# Minibinder variants against an actinomycete polyketide cyclase/dehydrase

Target, a polyketide cyclase/dehydrase from Actinomycetes (possibly one domain of it): MWTTNYTQTTTAAPSAVWGALERLHSGTPLGPNSDAFELHGPFAVGTTLTITPQGQEPMQSTIVSLVADTTYADRTVFGDLELTFRHDLAPSADGGTTVTHTLIIDGPGSDDIGPELGPQISGDFPVAMAELLSAAEQSSE

Starting design, a 68-residue minibinder: MEELLREAEKLEKEYGIKIFILESREPGEYDALVNDLKGRNHWITIPASITPEEFRELVERILRRAAQ

Backbone model:
């Protein structure tokens, strides 16, 4: 297993951040850098989704964790590996939110390939986080 | 696979990119990730029968689209 994360804070409440996460994964882009999502059922564990990054072939993922206002994760397959993209929302004392994006690479040989593969996959986390938090803050106005 | 990995290594050096190729869970396919010069990830599934020349053309097409 190999993992990395990226954390930022926002003045937006957890419910506002959650609303933005749900809109994005339900197919509403949050900004010019958003992947296109197509949700193939309810926003719930077990629902599959198609993710189409800009200018790329679509890829498939499955929601594996969903606790409203708290945790969302989806998982995709790459070779014999499983790639989990997790978002954790923690309320801060001032009414805002600490948001953590986590990539988990698991499966055969993940300890060996993860240090090279992982940074390539997680390289856009700062941009994706900035769009998410901007959307959450706008909806909080 | 070995010929394909050698072609991928050439492309990585020529373009300054990263390419990962793994056997897919689907028989007769490979899963590939191409990280472009802007740090964007291109996820593709390719037939295991793909020739190195075909793979090069595919990667170069991806890079041209990403530069637009």
């Amino acid at each position: 297993m190999w993992t990395t994360n990226y954390t930022q804070t926002t003045t937006a409440a957890p419910s506002a951040v959650w609303g933005a996460l749900e809109r994005l994964h339900s197919g509403t882009p949050l900004g010019p850098n958003s992947d296109a999502f197509e949700l193939h059922g309810p926003f719930a564990v077990g629902t599959t989704l198609t993710i189409t990054p800009q200018g790329q072939e679509p890829m498939q993922s499955t929601i594996v964790s969903l606790v409203a206002d708290t945790t969302y994760a989806d998982r995709t397959v790459f070779g014999d590996l499983e790639l989990t993209f997790r978002h954790d929302l923690a309320p801060s004392a001032d009414g805002g939110t600490t948001v953590t994006h986590t990539l988990i690479i698991d499966g055969p040989g993940s300890d060996d390939i993860g240090p090279e593969l992982g940074p390539q996959i997680s390289g856009d986390f700062p941009v994706a986080m900035a769009e998410l938090l901007s959307a959450a803050e706008q909806s909080s106005e | 696979m070995e010929e394909l990995l050698r072609e991928a290594e050439k492309l990585e050096k020529e373009y300054g990119i990263k390419i990962f190729i793994l056997e897919s869970r689907e028989p007769g396919e490979y899963d590939a990730l191409v990280n472009d010069l802007k740090g964007r990830n291109h996820w593709i599934t390719i037939p295991a029968s793909i020739t190195p020349e075909e793979f090069r053309e595919l990667v170069e097409r991806i890079l041209r689209r990403a530069a637009q």

The structures and binding effects described here are all computed predictions, and none has been measured.

## S24N, D31F, N35T, N41E

The first variant makes four changes to the parent, here the starting design: S24N in a loop, D31F and N35T on the second strand, and N41E on the third. Together they are predicted to bind worse. In the parent, D31 packs against the target's F78 and G79 and its side chain hydrogen-bonds to the backbone of G79. N35 rests on Q120, while N41 bonds through its backbone to Q56 and through its side chain to the backbone of Q120 and I121. S24 only grazes G79. The variant's own contacts can't be modelled reliably. One likely cost is at D31F, since a phenylalanine side chain cannot hydrogen-bond to G79. The parent stays as it was.

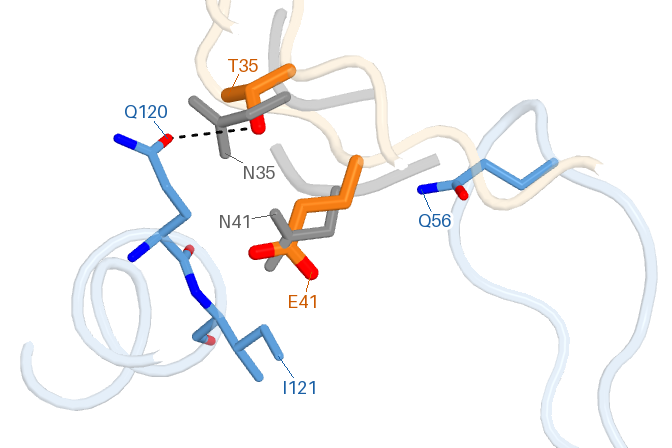
Close-up of N41E and N35T with the target's Q56, Q120 and I121; the old side chains are gray, the new ones orange and the target's residues blue. Each close-up shows one of several predicted models, with close polar atoms joined by dashes; some don't hold up in repeat predictions, and the text doesn't count them.

## K18F, L22A, E23Y, R25Y

This variant changes three residues of the first strand, K18F, L22A and E23Y, plus R25Y in the loop that follows. The set is computed to be unfavorable. In the parent, K18 forms a salt bridge with the target's E116 and lies along Q120. L22 covers F78, G79 and L81. R25 packs on V77, bonds to the backbone of G79 and pairs with the acidic E82. E23 makes only slight contact with G79 and D80. No dependable placement is available for the replacements. Two positive charges facing acidic target residues disappear at once, which probably hurts, although L22A also removes nonpolar surface and the changes are not separated. The parent is kept.

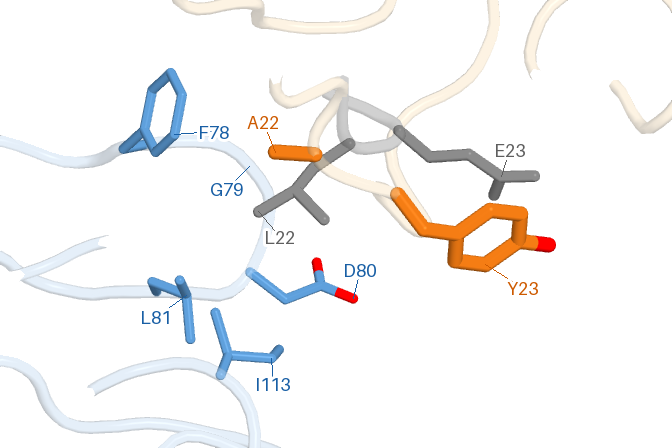
Close-up of L22A and E23Y with the target's F78, G79, D80, L81 and I113.

## F20S, R25S, N41T

Here the changes are F20S on the first strand, R25S in the loop and N41T on the third strand. The variant is predicted to bind much worse. F20 is a broad contact in the parent, packing on the target's F78, I113, E116, L117 and Q120. R25 holds V77, the backbone of G79 and E82, and N41 bonds to Q56, Q120 and I121. How the variant would sit is uncertain. Serine is small and polar, so F20S plausibly strips much of the nonpolar cover from this patch, but the other two changes may share the blame. The variant is not carried forward.

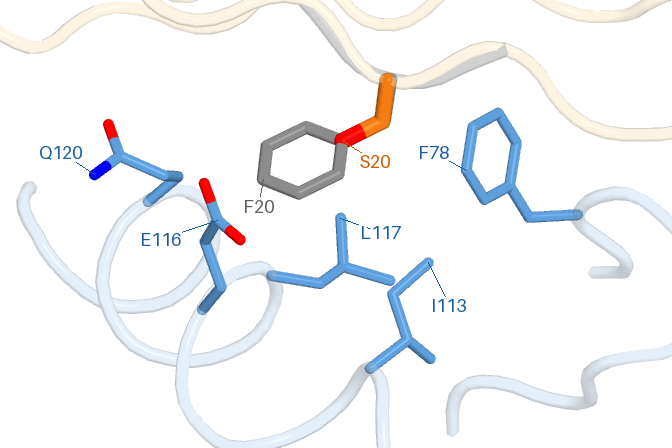
F20S laid onto the earlier design's position, with the target's F78, I113, E116, L117 and Q120.

## R25S, L33F

Two changes are made: R25S in the loop and L33F on the second strand. This pair is predicted to be harmless, with binding about the same as the parent's. S25 keeps only a slight touch on the target's G79, losing R25's packing on V77, its bond to the G79 backbone and its salt bridge with E82. F33 keeps L33's contacts with F78 and I121 and adds L117 and Q120, while the neighboring F20 gives up its packing on Q120. The larger aromatic side chain at 33 may offset what is lost at 25. With no gain predicted, the parent remains in place.

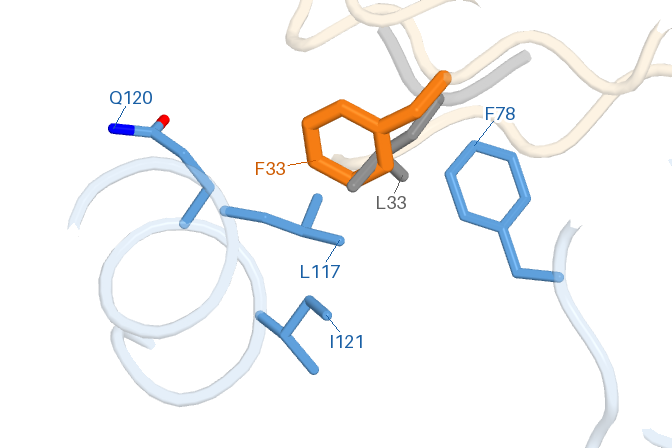
Close-up of L33F with the target's F78, L117, Q120 and I121.

## E23Q, A32F, L33A, I44V

This variant combines E23Q on the first strand, A32F and L33A on the second, and I44V on the third. It is predicted to diminish binding. L33 packs on the target's F78 and I121 in the parent, and A32 beside it just reaches F78. E23 is only lightly in contact with G79 and D80, and I44 has no lasting contact with the target. The new arrangement is not predicted with any confidence. A likely contributor is L33A, because alanine offers less nonpolar surface, though the bulk added at 32 could matter too. The parent is unchanged.

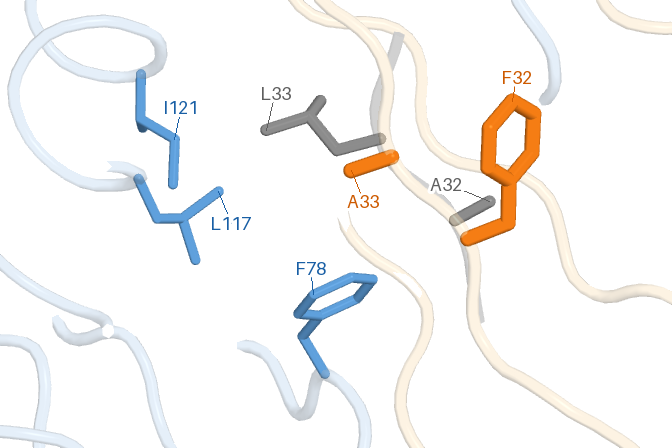
Close-up of L33A and A32F with the target's F78, L117 and I121.

## L22M, W43E

One change falls on the first strand, L22M, and one on the third, W43E. The variant is computed to be strongly unfavorable. W43 packs on the target's M59, F78, L83 and I121 in the parent, and its backbone bonds to Q56. L22 covers F78, G79 and L81. The variant's contacts are left unresolved. W43E puts a negative charge where a large aromatic side chain met nonpolar residues, which is the more probable source of harm, since L22M keeps a nonpolar side chain. The design does not advance.

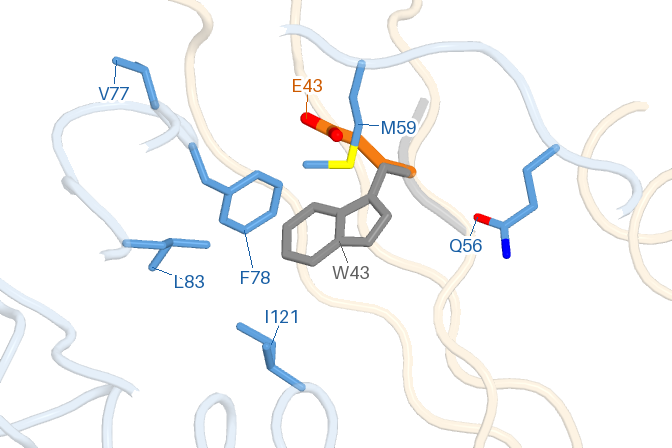
W43E laid onto the earlier design's position, with the target's Q56, M59, V77, F78, L83 and I121.

## E23D, L33G

The changes are E23D on the first strand and L33G on the second. Together they are predicted to be very harmful. E23 touches the target's G79 and D80 only lightly, and aspartate keeps its negative charge. L33 is the firmer contact, packing on F78 and I121. No reliable contacts can be given for either replacement. Glycine has no side chain to cover those two residues, so L33G is the likelier cause, although the pair is not tested apart. The parent is retained.

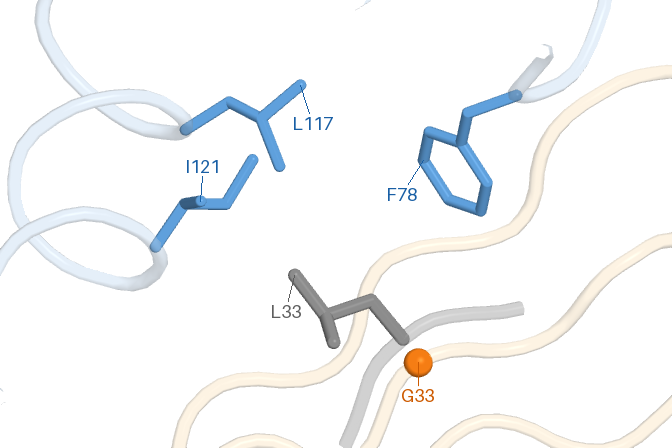
L33G laid onto the earlier design's position, with the target's F78, L117 and I121.

## H42W, A48K

This variant carries H42W on the third strand and A48K in a loop. Predicted binding is essentially unchanged. In the parent, H42 packs on the target's Q56 and also bonds to it through its backbone. W42 keeps the packing but not the backbone bond. Position 48 has no lasting contact with the target before or after the change. Tryptophan's larger surface may make up for the missing bond. The starting design is still the parent.

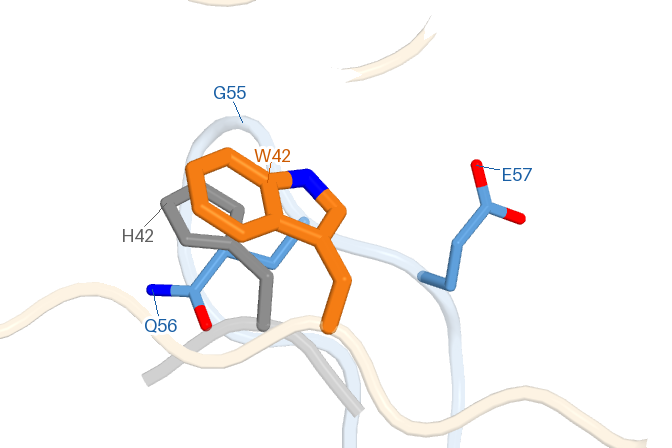
Close-up of H42W with the target's G55, Q56 and E57.

## L33M, R40Q, H42W

Three changes are combined: L33M on the second strand, with R40Q and H42W on the third. The variant is predicted to bind much better and becomes the new parent. M33 still packs on the target's F78 but loses I121. Q40 gains a light touch on Q54 and Q56, where R40 had no steady contact. W42 again packs on Q56 without the backbone bond. These modest shifts do not explain so large a gain. H42W made no difference when paired with A48K, so the benefit may depend on L33M, R40Q or the combination.

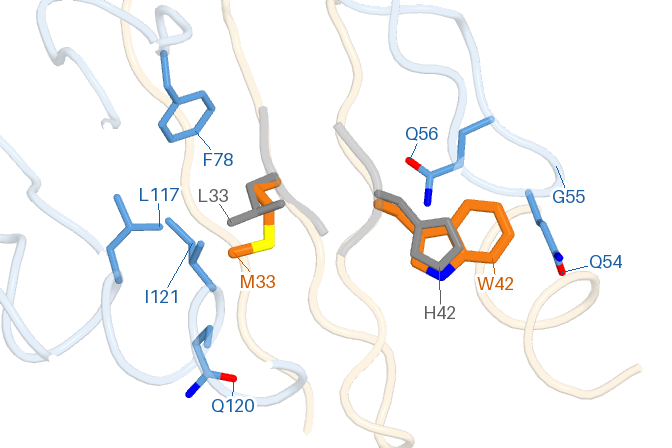
Close-up of L33M and H42W with the target's Q54, G55, Q56, F78, L117, Q120 and I121.

## K18I, L22N, D31G, A32S

The new parent receives K18I and L22N on the first strand and D31G and A32S on the second. The result is predicted to be much worse. In this parent, K18 packs on the target's Q120, and L22 covers F78, G79, L81 and I113. D31 packs on F78 and G79 and bonds to the backbone of G79, while A32 lightly meets F78. The variant's interface cannot be predicted with confidence. L22N places a polar side chain against mostly nonpolar neighbors and D31G removes the bonding side chain, so either could plausibly contribute. The parent stands.

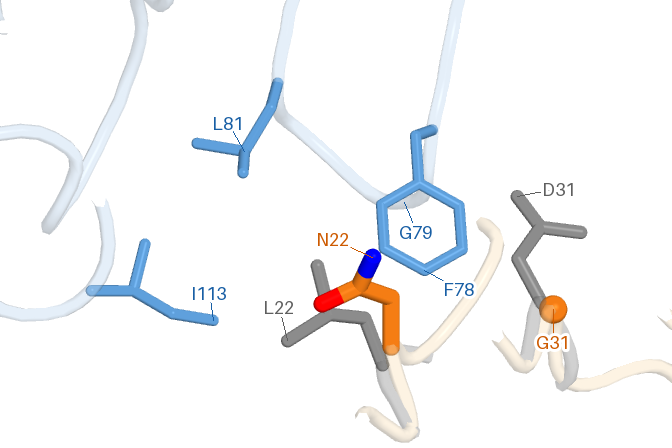
L22N and D31G laid onto the earlier design's position, with the target's F78, G79, L81 and I113.

## K18F, R25H

The two changes are K18F on the first strand and R25H in the loop. They are predicted to diminish binding. F18 keeps the packing on the target's Q120 that K18 had. H25 is left with slight contact to V77, G79 and D80, where R25 packed on V77 and bonded to the backbone of G79. The weakened hold at 25 is the visible loss, so R25H is the likelier problem, but K18F also removes a positive charge and cannot be cleared. The parent does not change.

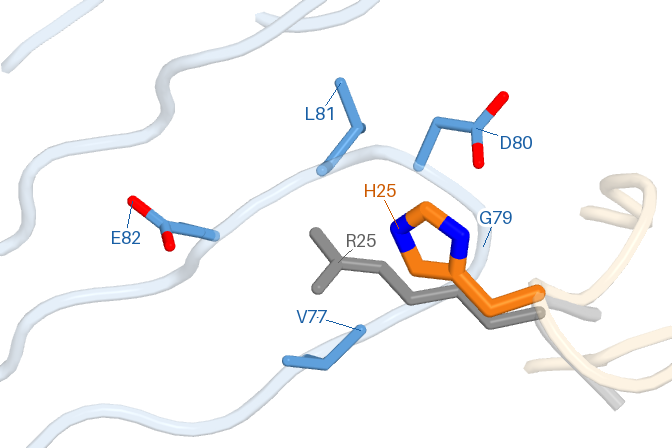
Close-up of R25H with the target's V77, G79, D80, L81 and E82.

## F20L, W42Y, W43L

All three changes replace aromatic residues: F20L on the first strand, and W42Y and W43L on the third. Binding is predicted to fall sharply. In the parent, F20 packs on the target's F78, I113, E116, L117 and Q120. W43 covers M59, F78, L83 and I121 and bonds through its backbone to Q56, which W42 also packs against. The replacements have no settled contacts. Leucine is nonpolar but smaller and not aromatic, which suggests that greasiness alone may not suffice at 20 and 43. The variant is set aside.

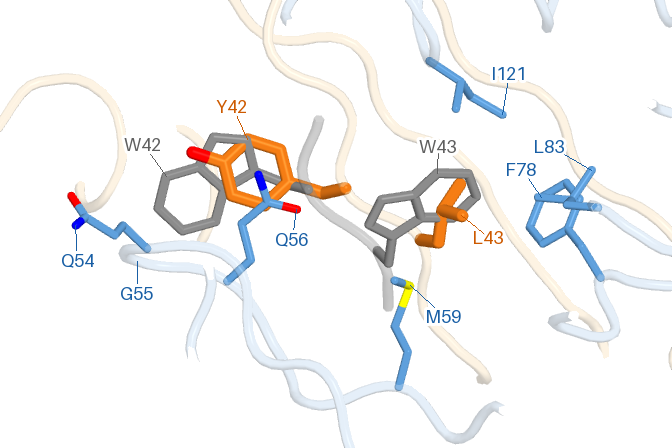
Close-up of W43L and W42Y with the target's Q54, G55, Q56, M59, F78, L83 and I121.

## F20L, E23A, S24K, Q40F

This variant brings F20L and E23A on the first strand, S24K in the loop and Q40F on the third strand. It is computed to be highly unfavorable. Of the four parent residues, only F20 packs firmly, on the target's F78, I113, E116, L117 and Q120. E23, S24 and Q40 make slight contacts, with G79 and D80, with G79, and with Q54 and Q56 respectively. The new contacts are too uncertain to describe. The smaller, non-aromatic leucine at 20 is again a plausible cause, though not an isolated one. The parent remains.

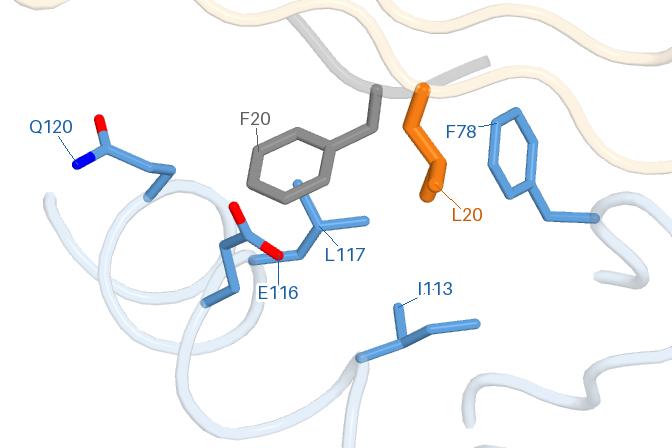
Close-up of F20L with the target's F78, I113, E116, L117 and Q120.

## N35T, N41D

Two asparagines change: N35T on the second strand and N41D on the third. This pair is predicted to boost binding, and it becomes the parent. T35 only brushes the target's Q120, where N35 packed and hydrogen-bonded. D41 keeps the backbone bond to Q56 but loses the side-chain bond to the backbone of Q120. Meanwhile M33, itself unchanged, now packs on L117 and I121 as well as F78. That extra nonpolar contact may outweigh the lost polar ones, but which change brings it about is unknown.

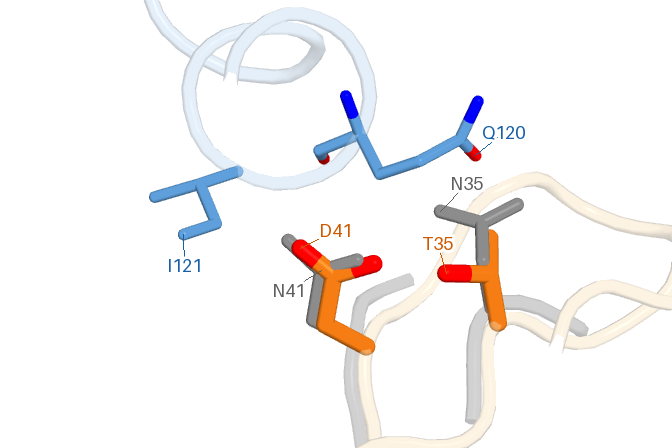
Close-up of N41D and N35T with the target's Q120 and I121.

## F20E, A32L, W42M

The changes are F20E on the first strand, A32L on the second and W42M on the third. The variant is predicted to be severely harmful. F20 packs on the target's F78, I113, E116, L117 and Q120 in the parent, A32 just meets F78, and W42 packs on Q56. No trustworthy contacts emerge for the new side chains. F20E sets a negative charge among nonpolar residues and near the acidic E116, a likely clash of chemistry, though the other changes may add to it. The parent is kept.

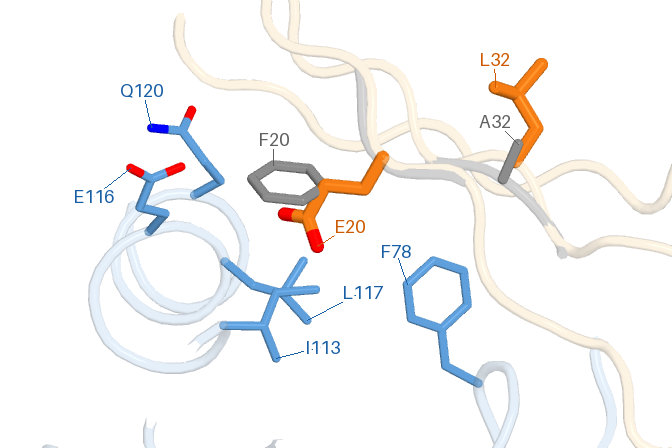
F20E and A32L laid onto the earlier design's position, with the target's F78, I113, E116, L117 and Q120.

## P27E, E29L, A32G, L37P

This variant has P27E and L37P in loops and E29L and A32G on the second strand. It is predicted to bind better and becomes the parent. Positions 27, 29 and 37 have no lasting contact with the target before or after. G32 keeps the faint touch on F78 that A32 had, and the unchanged T35 now packs on Q120. That one gain is a thin explanation, so the contacts leave most of the improvement unaccounted for, and none of the four changes can be singled out.

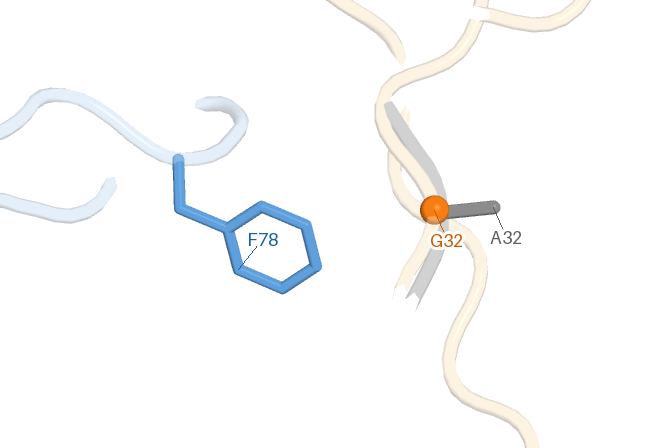
Close-up of A32G with the target's F78.

## F20T, M33V, W43H

Three interface residues change: F20T on the first strand, M33V on the second and W43H on the third. Binding is predicted to be much worse. F20 and W43 provide the parent's broadest packing, F20 on the target's F78, I113, E116, L117 and Q120, and W43 on M59, F78, L83 and I121. M33 lies between F78, L117 and I121. The variant's placement is unclear. All three replacements are smaller, so a loss of nonpolar cover is the probable reason, with no way to divide it among them. The parent is not replaced.

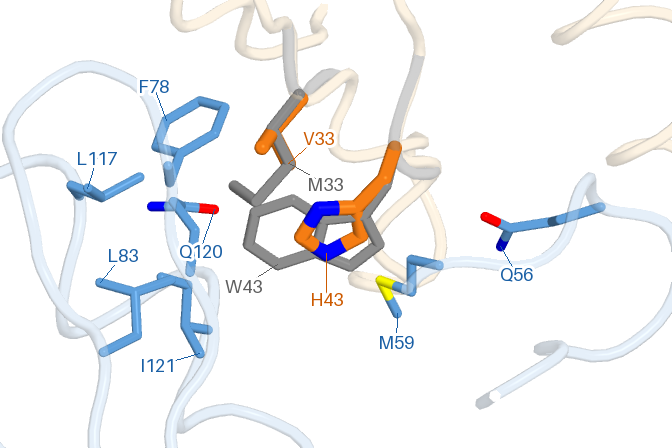
W43H and M33V laid onto the earlier design's position, with the target's Q56, M59, F78, L83, L117, Q120 and I121.

## The best design

The best design overall is the P27E, E29L, A32G, L37P variant, which also carries L33M, R40Q, H42W, N35T and N41D. It is predicted to bind much better than the starting design.

Best design: MEELLREAEKLEKEYGIKIFILESREEGLYDGMVTDPKGQDWWITIPASITPEEFRELVERILRRAAQ

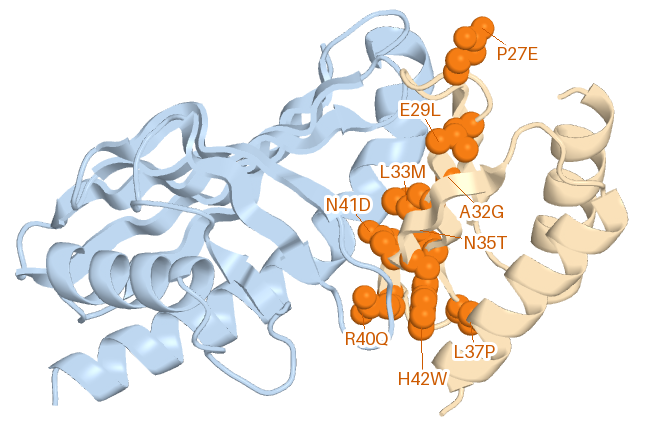
The whole final complex, with the target pale blue, the binder pale orange and the side chains that differ from the start as orange spheres.

## What this target wants from a binder

The predictions favor large aromatic side chains at F20 and W43, which cover the target's nonpolar patch around F78, I113, L117, I121, M59 and L83. Every variant that changes either one is predicted to be much worse, whether the replacement is small, polar, charged or simply leucine, though always alongside other changes.

Position 33 favors a mid-sized or large nonpolar side chain. Methionine appears in the predicted gains and phenylalanine is tolerated, while alanine, glycine and valine appear only in losing sets. L22 is best left nonpolar, and leucine is the safest choice, since even L22M occurs only in a losing pair.

At the edges, the predictions favor keeping D31 for its bond to the backbone of G79, and K18 and R25 for their positive charge near E116 and E82. The case for R25 is softer, because R25S is harmless beside L33F. Tryptophan at 42, threonine at 35 and aspartate at 41 all sit well in the best design, but none is proven alone. At 32, glycine does well in company and bulky side chains are best avoided, with the doubt that A32S also falls in a losing set.